# Nanobody edits against an ECF sigma factor

The target is an RNA polymerase sigma-70 factor (ECF subfamily) from Nocardioidaceae.

Target sequence: MSTANLSDPDLRRLLVRAATGDVEAFLDFYDATCAVTWRLELCRHGHADRAKDAVTRRYVGAWLHAAAQARSGLSARAWLLSLSPDLMPPLAWDDVARVGA

Starting nanobody: AVQLQASGGGFVQPGGSLRLSCAASGFSISSYTVGWFRQAPGKEREFVSYIFSSFGYSYYEDSVKGRFTISRDNSKNTVYLQMNSLRAEDTATYYCAAAPLFTMSLSESNYQYWGQGTQVTVSS

Folding the sequences together gives this model.
């Protein structure tokens, strides 16, 4: 059963725009894909707080790596679900050391 | 014009509570990470908390975790910091700031819009 309003070409175009820094395109991508993503993470974790963290890390990863979808050979939805949370940065980090100046 | 307006500071006894507000105008907080920072006299400004306004994900510095709660109301274009169990060391000028959505940095240099500070004083 499809829960999406957008076709794969539309989703791929949103990710191309997101890769250029278009936040509104990325939020449209989130809106079109989040229902399935949430359902899966709730099922996987069985706890809303852990599912929220997992969904958030997945979409941060998708934002950071949006350009990679086009090279993946996967549909936008399959690519989104293929992202490993273990490859994503933590949801917070101290970057004082990189400021240096 | 893009503005952030922080408010809600005041004087409170140790153990008390305050709620700070950060009202945004000229942009939608839903496309931003909003953070709170604080600066005590003679000290560097330090990170307190951030929220991804469209997601509601929040993160806290360890010293305030469990005592402070950041939240947002996108319909009012406002972020809040509920501060409970206040201590003398929480005395500071509190600033809110905005950075692009999914900014995960604790460094103030990654925040592009800043509000005027609001004073919080916790006195014994």
């Amino acid at each position: 059963m499809s829960t999406a309003n957008l076709s794969d070409p539309d989703l791929r175009r949103l990710l191309v725009r997101a890769a250029t820094g278009d936040v509104e395109a990325f939020l449209d991508f989130y809106d079109a894909t989040c229902a399935v993503t949430w359902r899966l993470e709730l099922c996987r974790h069985g706890h809303a707080d852990r599912a929220k963290d997992a969904v958030t890390r997945r979409y941060v990863g998708a934002w950071l790596h949006a350009a990679a979808q086009a090279r993946s050979g996967l549909s936008a939805r399959a690519w989104l679900l293929s992202l490993s949370p273990d490859l994503m940065p933590p949801l917070a980090w101290d970057d004082v050391a990189r400021v240096g100046a | 014009a893009v503005q952030l307006q922080a408010s809600g500071g005041g004087f409170v006894q140790p153990g008390g509570s305050l709620r700070l507000s950060c009202a945004a105008s000229g942009f939608s907080i839903s496309s931003y990470t909003v953070g709170w920072f604080r600066q005590a006299p003679g000290k560097e400004r330090e990170f307190v908390s951030y929220i991804f306004s469209s997601f509601g994900y929040s993160y806290y510095e360890d010293s305030v975790k469990g005592r402070f709660t950041i939240s947002r109301d996108n319909s009012k274009n406002t972020v809040y910091l509920q501060m409970n169990s206040l201590r003398a060391e929480d005395t500071a000028t509190y600033y809110c700031a905005a950075a692009p959505l999914f900014t995960m940095s604790l460094s103030e240099s990654n925040y592009q819009y800043w509000g005027q500070g609001t004073q919080v004083t916790v006195s014994s």

All structures and binding effects here are computed, and none has been checked by experiment.

## F55N

Q: With the starting nanobody as parent, what does F55N in CDR2 do?

A: Computed binding goes down, so the parent stays. F55 rests against target Y30, T56 and Y59, a patch that small, polar asparagine probably covers poorly. The mutant cannot be placed reliably.

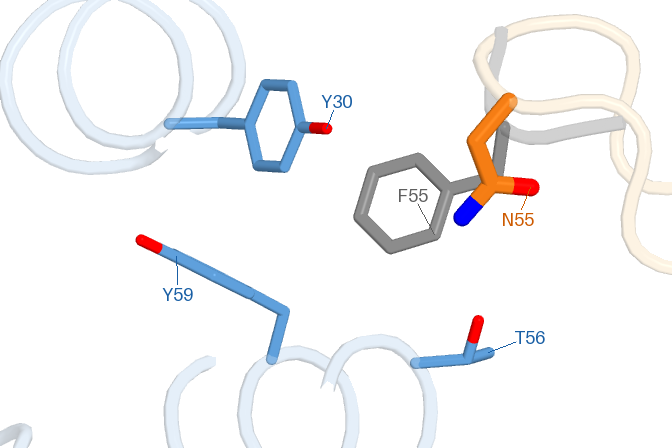
F55N near target Y30, T56 and Y59, with the old side chain gray, the new one orange and target residues blue. In every panel, a dashed line is a polar contact in that particular model; the text counts only contacts that most of the models share.

## S31G and F52V

Q: What about S31G in CDR1 with F52V in CDR2?

A: The pair is predicted to impair binding. In the parent, S31 grazes target V23 and L27, and F52 lies against target T56. Both side chains shrink, but the mutant's position is uncertain and neither edit can be singled out.

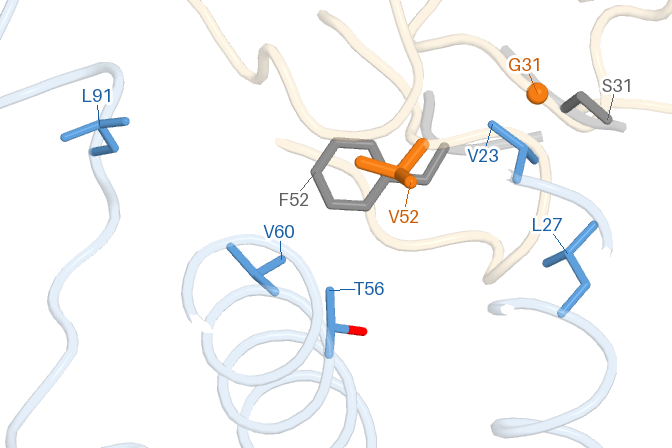
S31G and F52V with target V23, L27 and T56.

## F102L

Q: How does F102L in CDR3 fare?

A: It is expected to reduce affinity. F102 sits among target F26, V60 and W63, all hydrophobic helix residues. Leucine may be too small to replace the ring, though no dependable pose shows this.

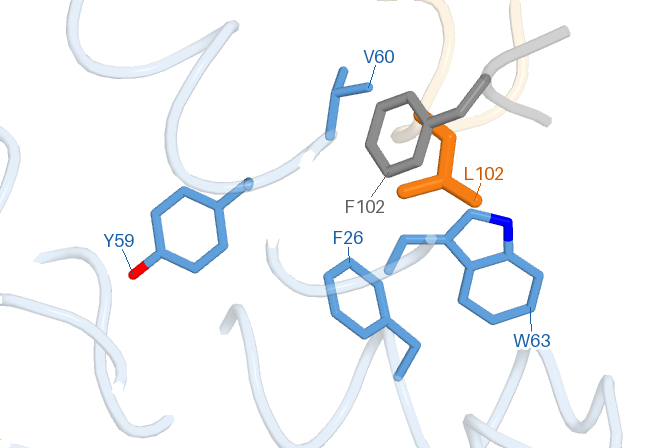
F102L among target F26, V60 and W63.

## S54T and Y57D

Q: What follows from S54T and Y57D in CDR2?

A: A predicted loss, with no clear placement. The parent's S54 skims target L27, while Y57 covers target T56 and L91. Aspartate plausibly suits that uncharged surface poorly, but S54T may contribute.

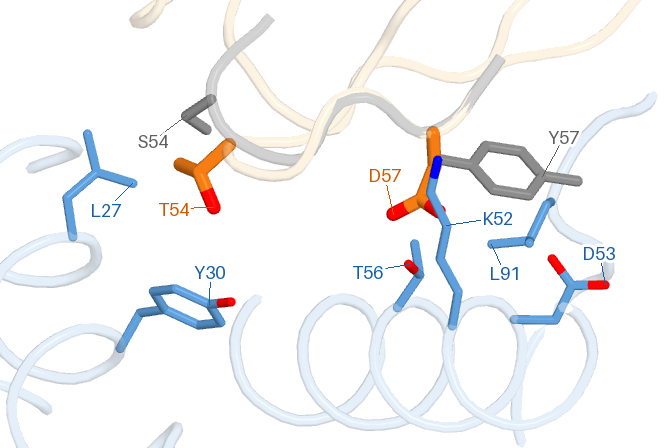
S54T and Y57D near target L27, T56 and L91.

## S30R

Q: What does S30R do in CDR1?

A: Computed binding goes up, and this mutant becomes the parent. Serine hardly reaches target L27; arginine lies along it and forms a salt bridge with target D31. Its length and charge apparently outweigh a lost backbone hydrogen bond between binder L106 and target W93.

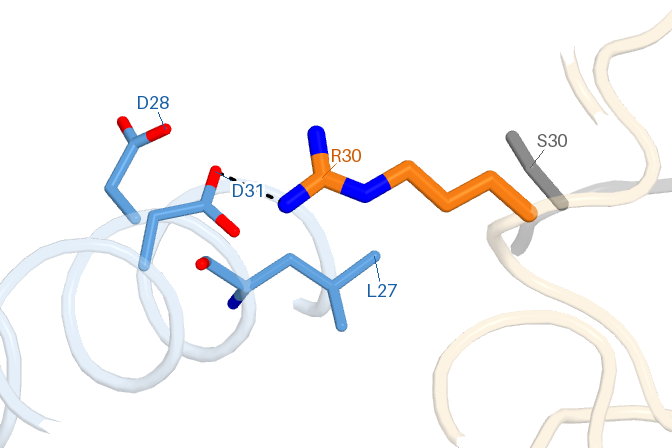
S30R beside target L27, D28 and D31.

## F55G

Q: How does F55G compare with this parent?

A: It is predicted to bind far more weakly. Glycine removes the ring that meets target Y30 and Y59 and may also loosen the loop. No convincing pose emerges.

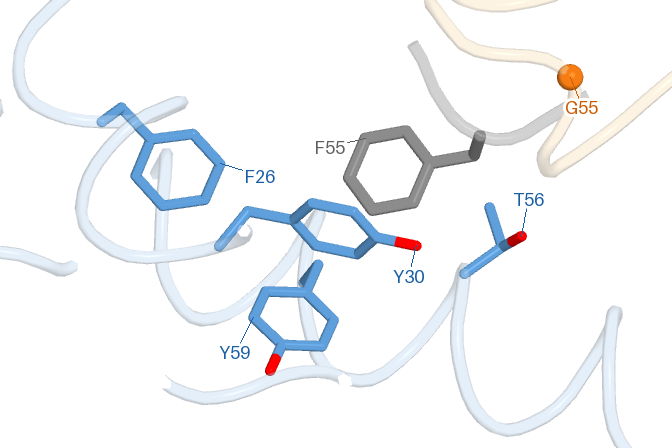
F55G near target Y30, T56 and Y59.

## F102M

Q: What happens with F102M?

A: Computed binding drops sharply, leaving the pose unresolved. Methionine is hydrophobic, but its flexible chain probably cannot match a flat ring against target F26, V60 and W63.

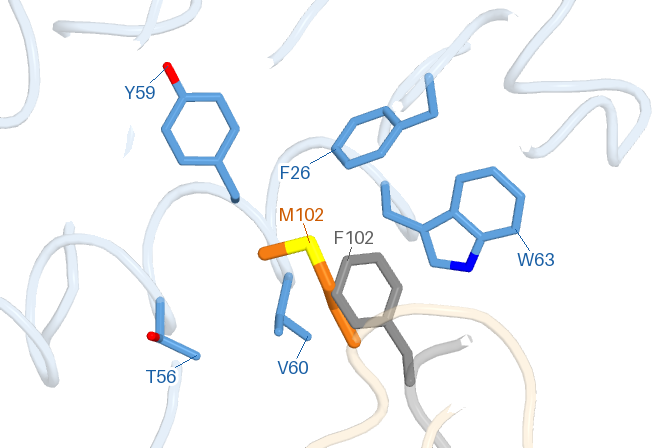
F102M with target F26, V60 and W63.

## F102I and M104I

Q: And F102I together with M104I?

A: A large predicted loss, without a trustworthy pose. The ring facing target F26, V60 and W63 is again gone, a likely cause. M104 only brushes target V96 and G100 in this parent, but its replacement could also matter.

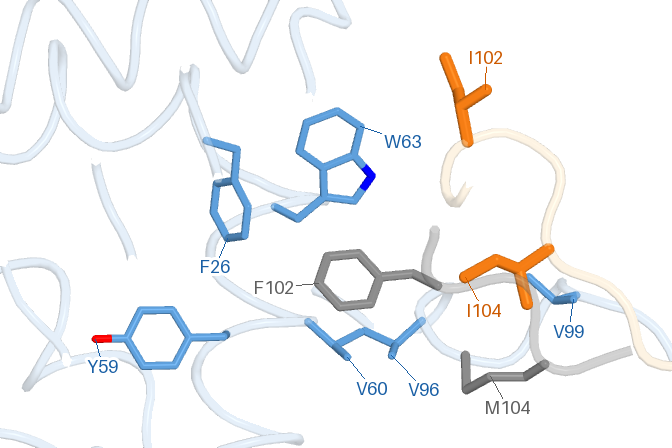
F102I and M104I near target F26, V60, W63 and V96.

## S54L

Q: What is the effect of S54L?

A: It is predicted to impair binding. Serine skims target L27, whereas leucine meets target Y30 in a shifted pose. Binder F55 trades target Y59 for W38, and binder Y57 leaves target T56. The rearrangement seems to cost more than binder L101 and F102 gain by reaching target W63 and Y59, respectively.

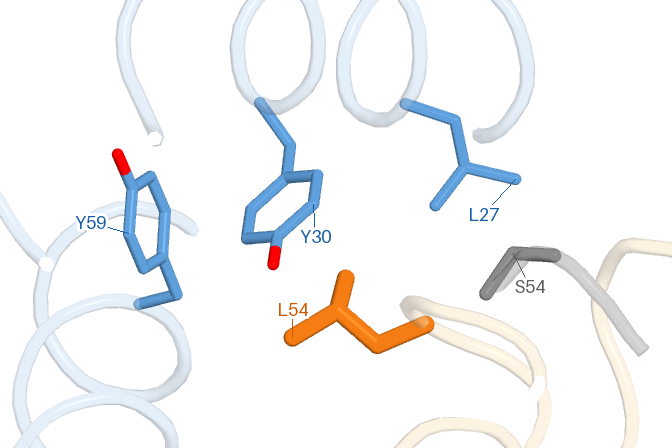
S54L beside target L27, Y30 and Y59.

## S105I and S109T

Q: What do S105I and S109T do in CDR3?

A: They are expected to enhance affinity, and both are kept. Neither serine has a steady target contact. Now I105 leans on target W93 and D95, T109 hydrogen-bonds to D95, and binder L106 meets target A92 and regains its backbone bond with W93. Fuller engagement of this target loop probably explains the gain.

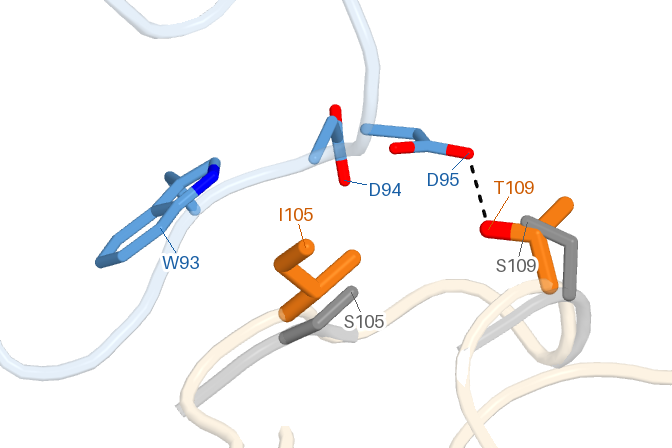
S105I and S109T with target W93, D94 and D95.

## S54A and I105S

Q: How does S54A with I105S compare?

A: Computed binding is about unchanged, and the parent stays. Alanine, like serine, only grazes target L27. S105 still touches target W93 and hydrogen-bonds to D95, perhaps compensating for isoleucine's lost bulk. Binder Y50 also picks up target A92.

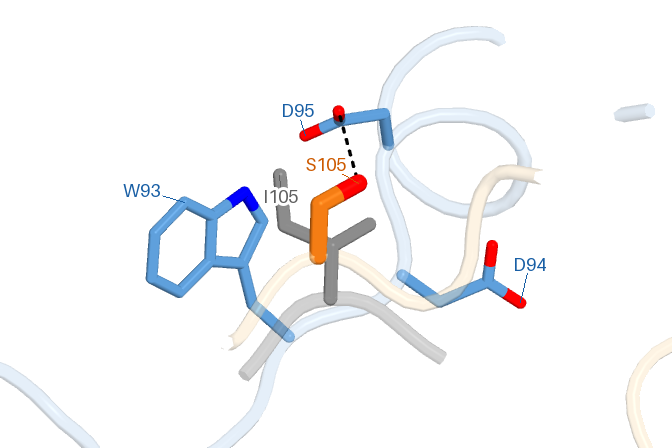
I105S beside target W93, D94 and D95.

## A99G

Q: What comes of A99G in CDR3?

A: A predicted gain, giving a new parent. Neither residue steadily touches the target, so direct contacts do not explain it. Binder L101 now reaches target W63, suggesting that glycine lets the loop settle differently.

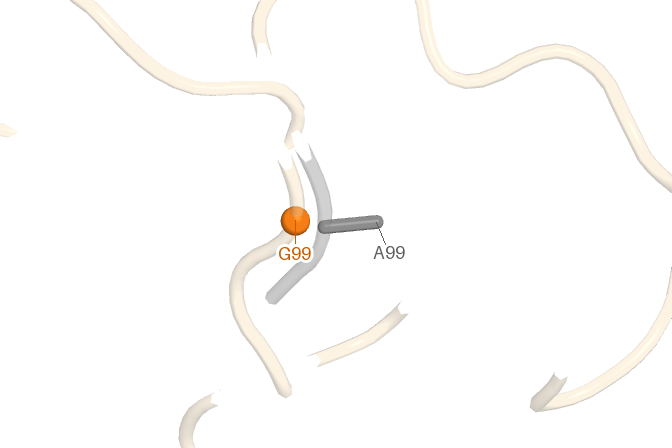
A99G, with no target residue close enough to draw.

## F55I and I105S

Q: What if F55I accompanies I105S?

A: The mutant is predicted to bind more tightly and becomes the parent. Where F55 meets only target Y30, I55 also meets T56. S105 replaces isoleucine's packing against target W93 and D95 with a hydrogen bond to D95. Binder L106 gains target D94, while binder S107 and T109 lose their bonds to D95 and binder S54 leaves target L27. The neutral result of S54A with I105S hints at F55I, but neither edit is isolated.

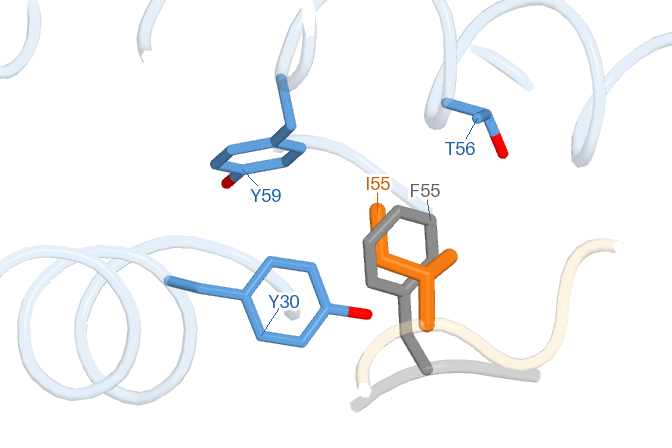
F55I near target Y30, T56 and Y59.

## Y57R and L101G

Q: How do Y57R in CDR2 and L101G in CDR3 fare?

A: Computed binding falls steeply, and the pose is uncertain. In the parent, Y57 covers target T56 and L91, and L101 contacts target V23, F26 and W63. Adding charge to the former patch or uncovering the latter could be responsible.

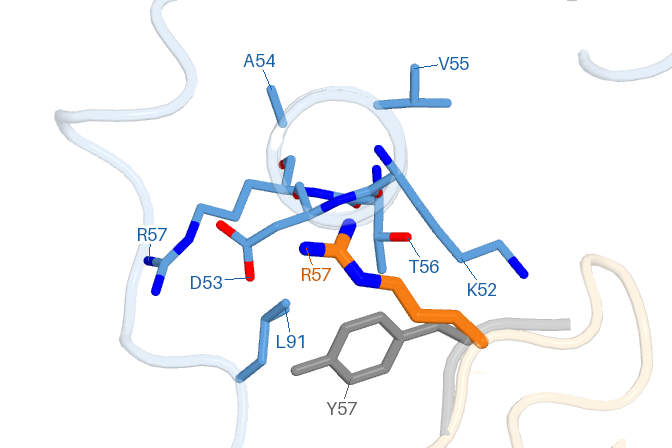
Y57R near target K52, D53, T56 and L91.

## F102D and S105R

Q: What about F102D with S105R?

A: They are expected to reduce affinity greatly, and the mutant has no reliable placement. A charge replaces the ring among target F26, Y59, V60 and W63, which is probably costly. Arginine might also disturb the hydrogen bond from S105 to target D95.

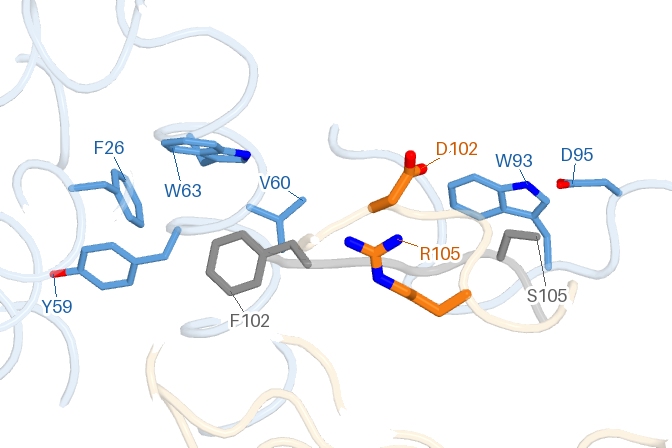
F102D and S105R with target F26, V60, W63 and D95.

## L101Y and M104V

Q: What results from L101Y and M104V?

A: Computed binding goes down. Tyrosine keeps leucine's contacts with target V23, F26 and W63 and adds L27. Valine keeps target L91 and the backbone bond with W93 but loses V60. Its shorter reach may be the cost, as may tyrosine's bulk.

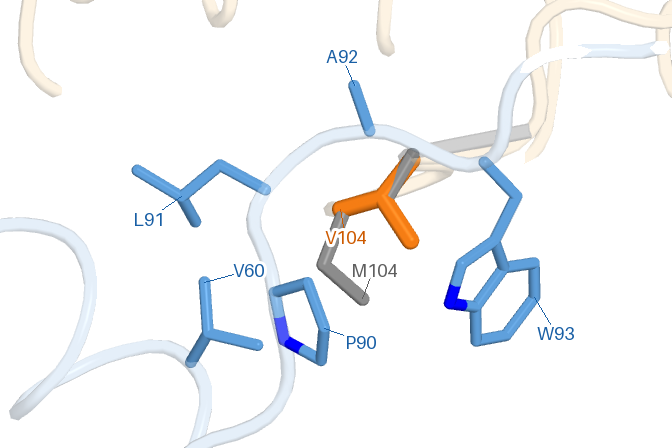
M104V beside target V60, L91 and W93.

## L101W

Q: What does L101W do alone?

A: It is predicted to impair binding severely. Tryptophan may be too large for leucine's place against target V23, F26 and W63, although there is no firm pose to confirm crowding.

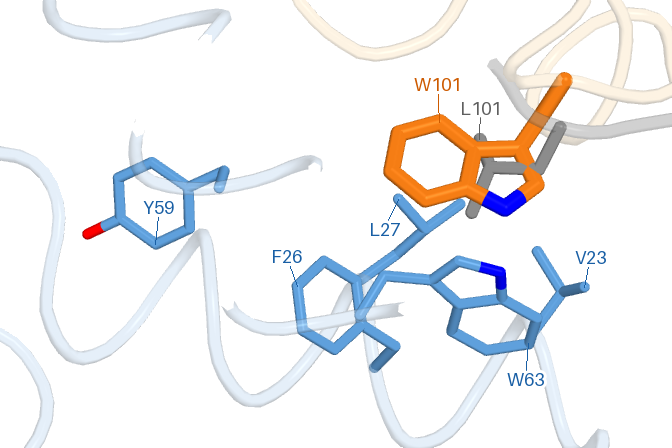
L101W among target V23, F26 and W63.

## G56S and S105D

Q: How do G56S in CDR2 and S105D in CDR3 compare with the parent?

A: The mutant is predicted to bind more weakly. Glycine's backbone hydrogen bond to target K52 gives way to a glancing contact. D105 touches target W93 but lacks serine's bond to target D95, whose like charge may repel it. Either loss could matter.

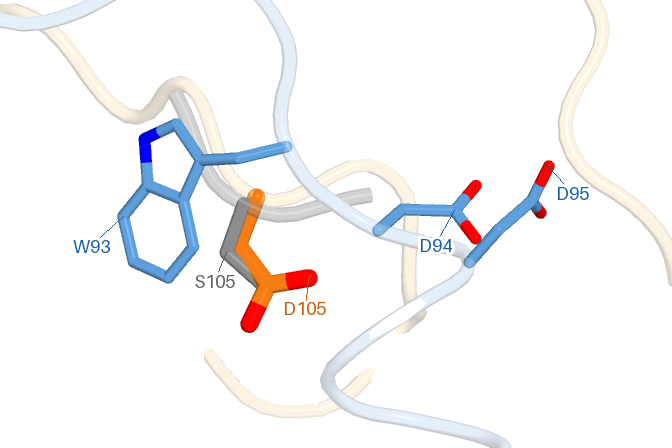
S105D with target W93, D94 and D95.

## What this target wants

The best design carries S30R, F55I, A99G and S109T, with position 105 back at serine. It is predicted to bind far more tightly than the start, with a confidently modelled interface.

Its sequence: AVQLQASGGGFVQPGGSLRLSCAASGFSIRSYTVGWFRQAPGKEREFVSYIFSSIGYSYYEDSVKGRFTISRDNSKNTVYLQMNSLRAEDTATYYCAAGPLFTMSLSETNYQYWGQGTQVTVSS

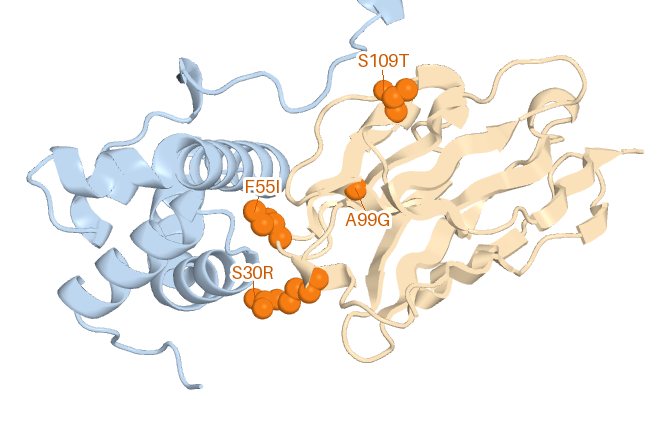
The whole complex, with the target pale blue, the binder pale orange and side chains that differ from the start as orange spheres.

The predictions favor well-sized hydrophobic side chains against the target's helices: phenylalanine at binder 102 facing F26, Y59, V60 and W63, leucine at 101 facing V23, F26 and W63, and isoleucine or phenylalanine at 55 facing Y30. They also favor keeping binder F52 and Y57 over target T56, and M104 between target V60 and L91, though these are only edited in pairs.

Around that core, the preferred design pairs binder R30 with target D31 and binder S105 with target D95. Binder Y50 bonds to the backbone of target L91, the backbone of binder G56 to target K52, and those of binder M104 and L106 to target W93. Glycine at 99 appears to help indirectly.

On the binder, the predictions argue against replacing F102, even with leucine or methionine, and against a tiny or polar residue at 55, leucine at 54 or tryptophan at 101. Less certainly, they disfavor charge at 57 or 105.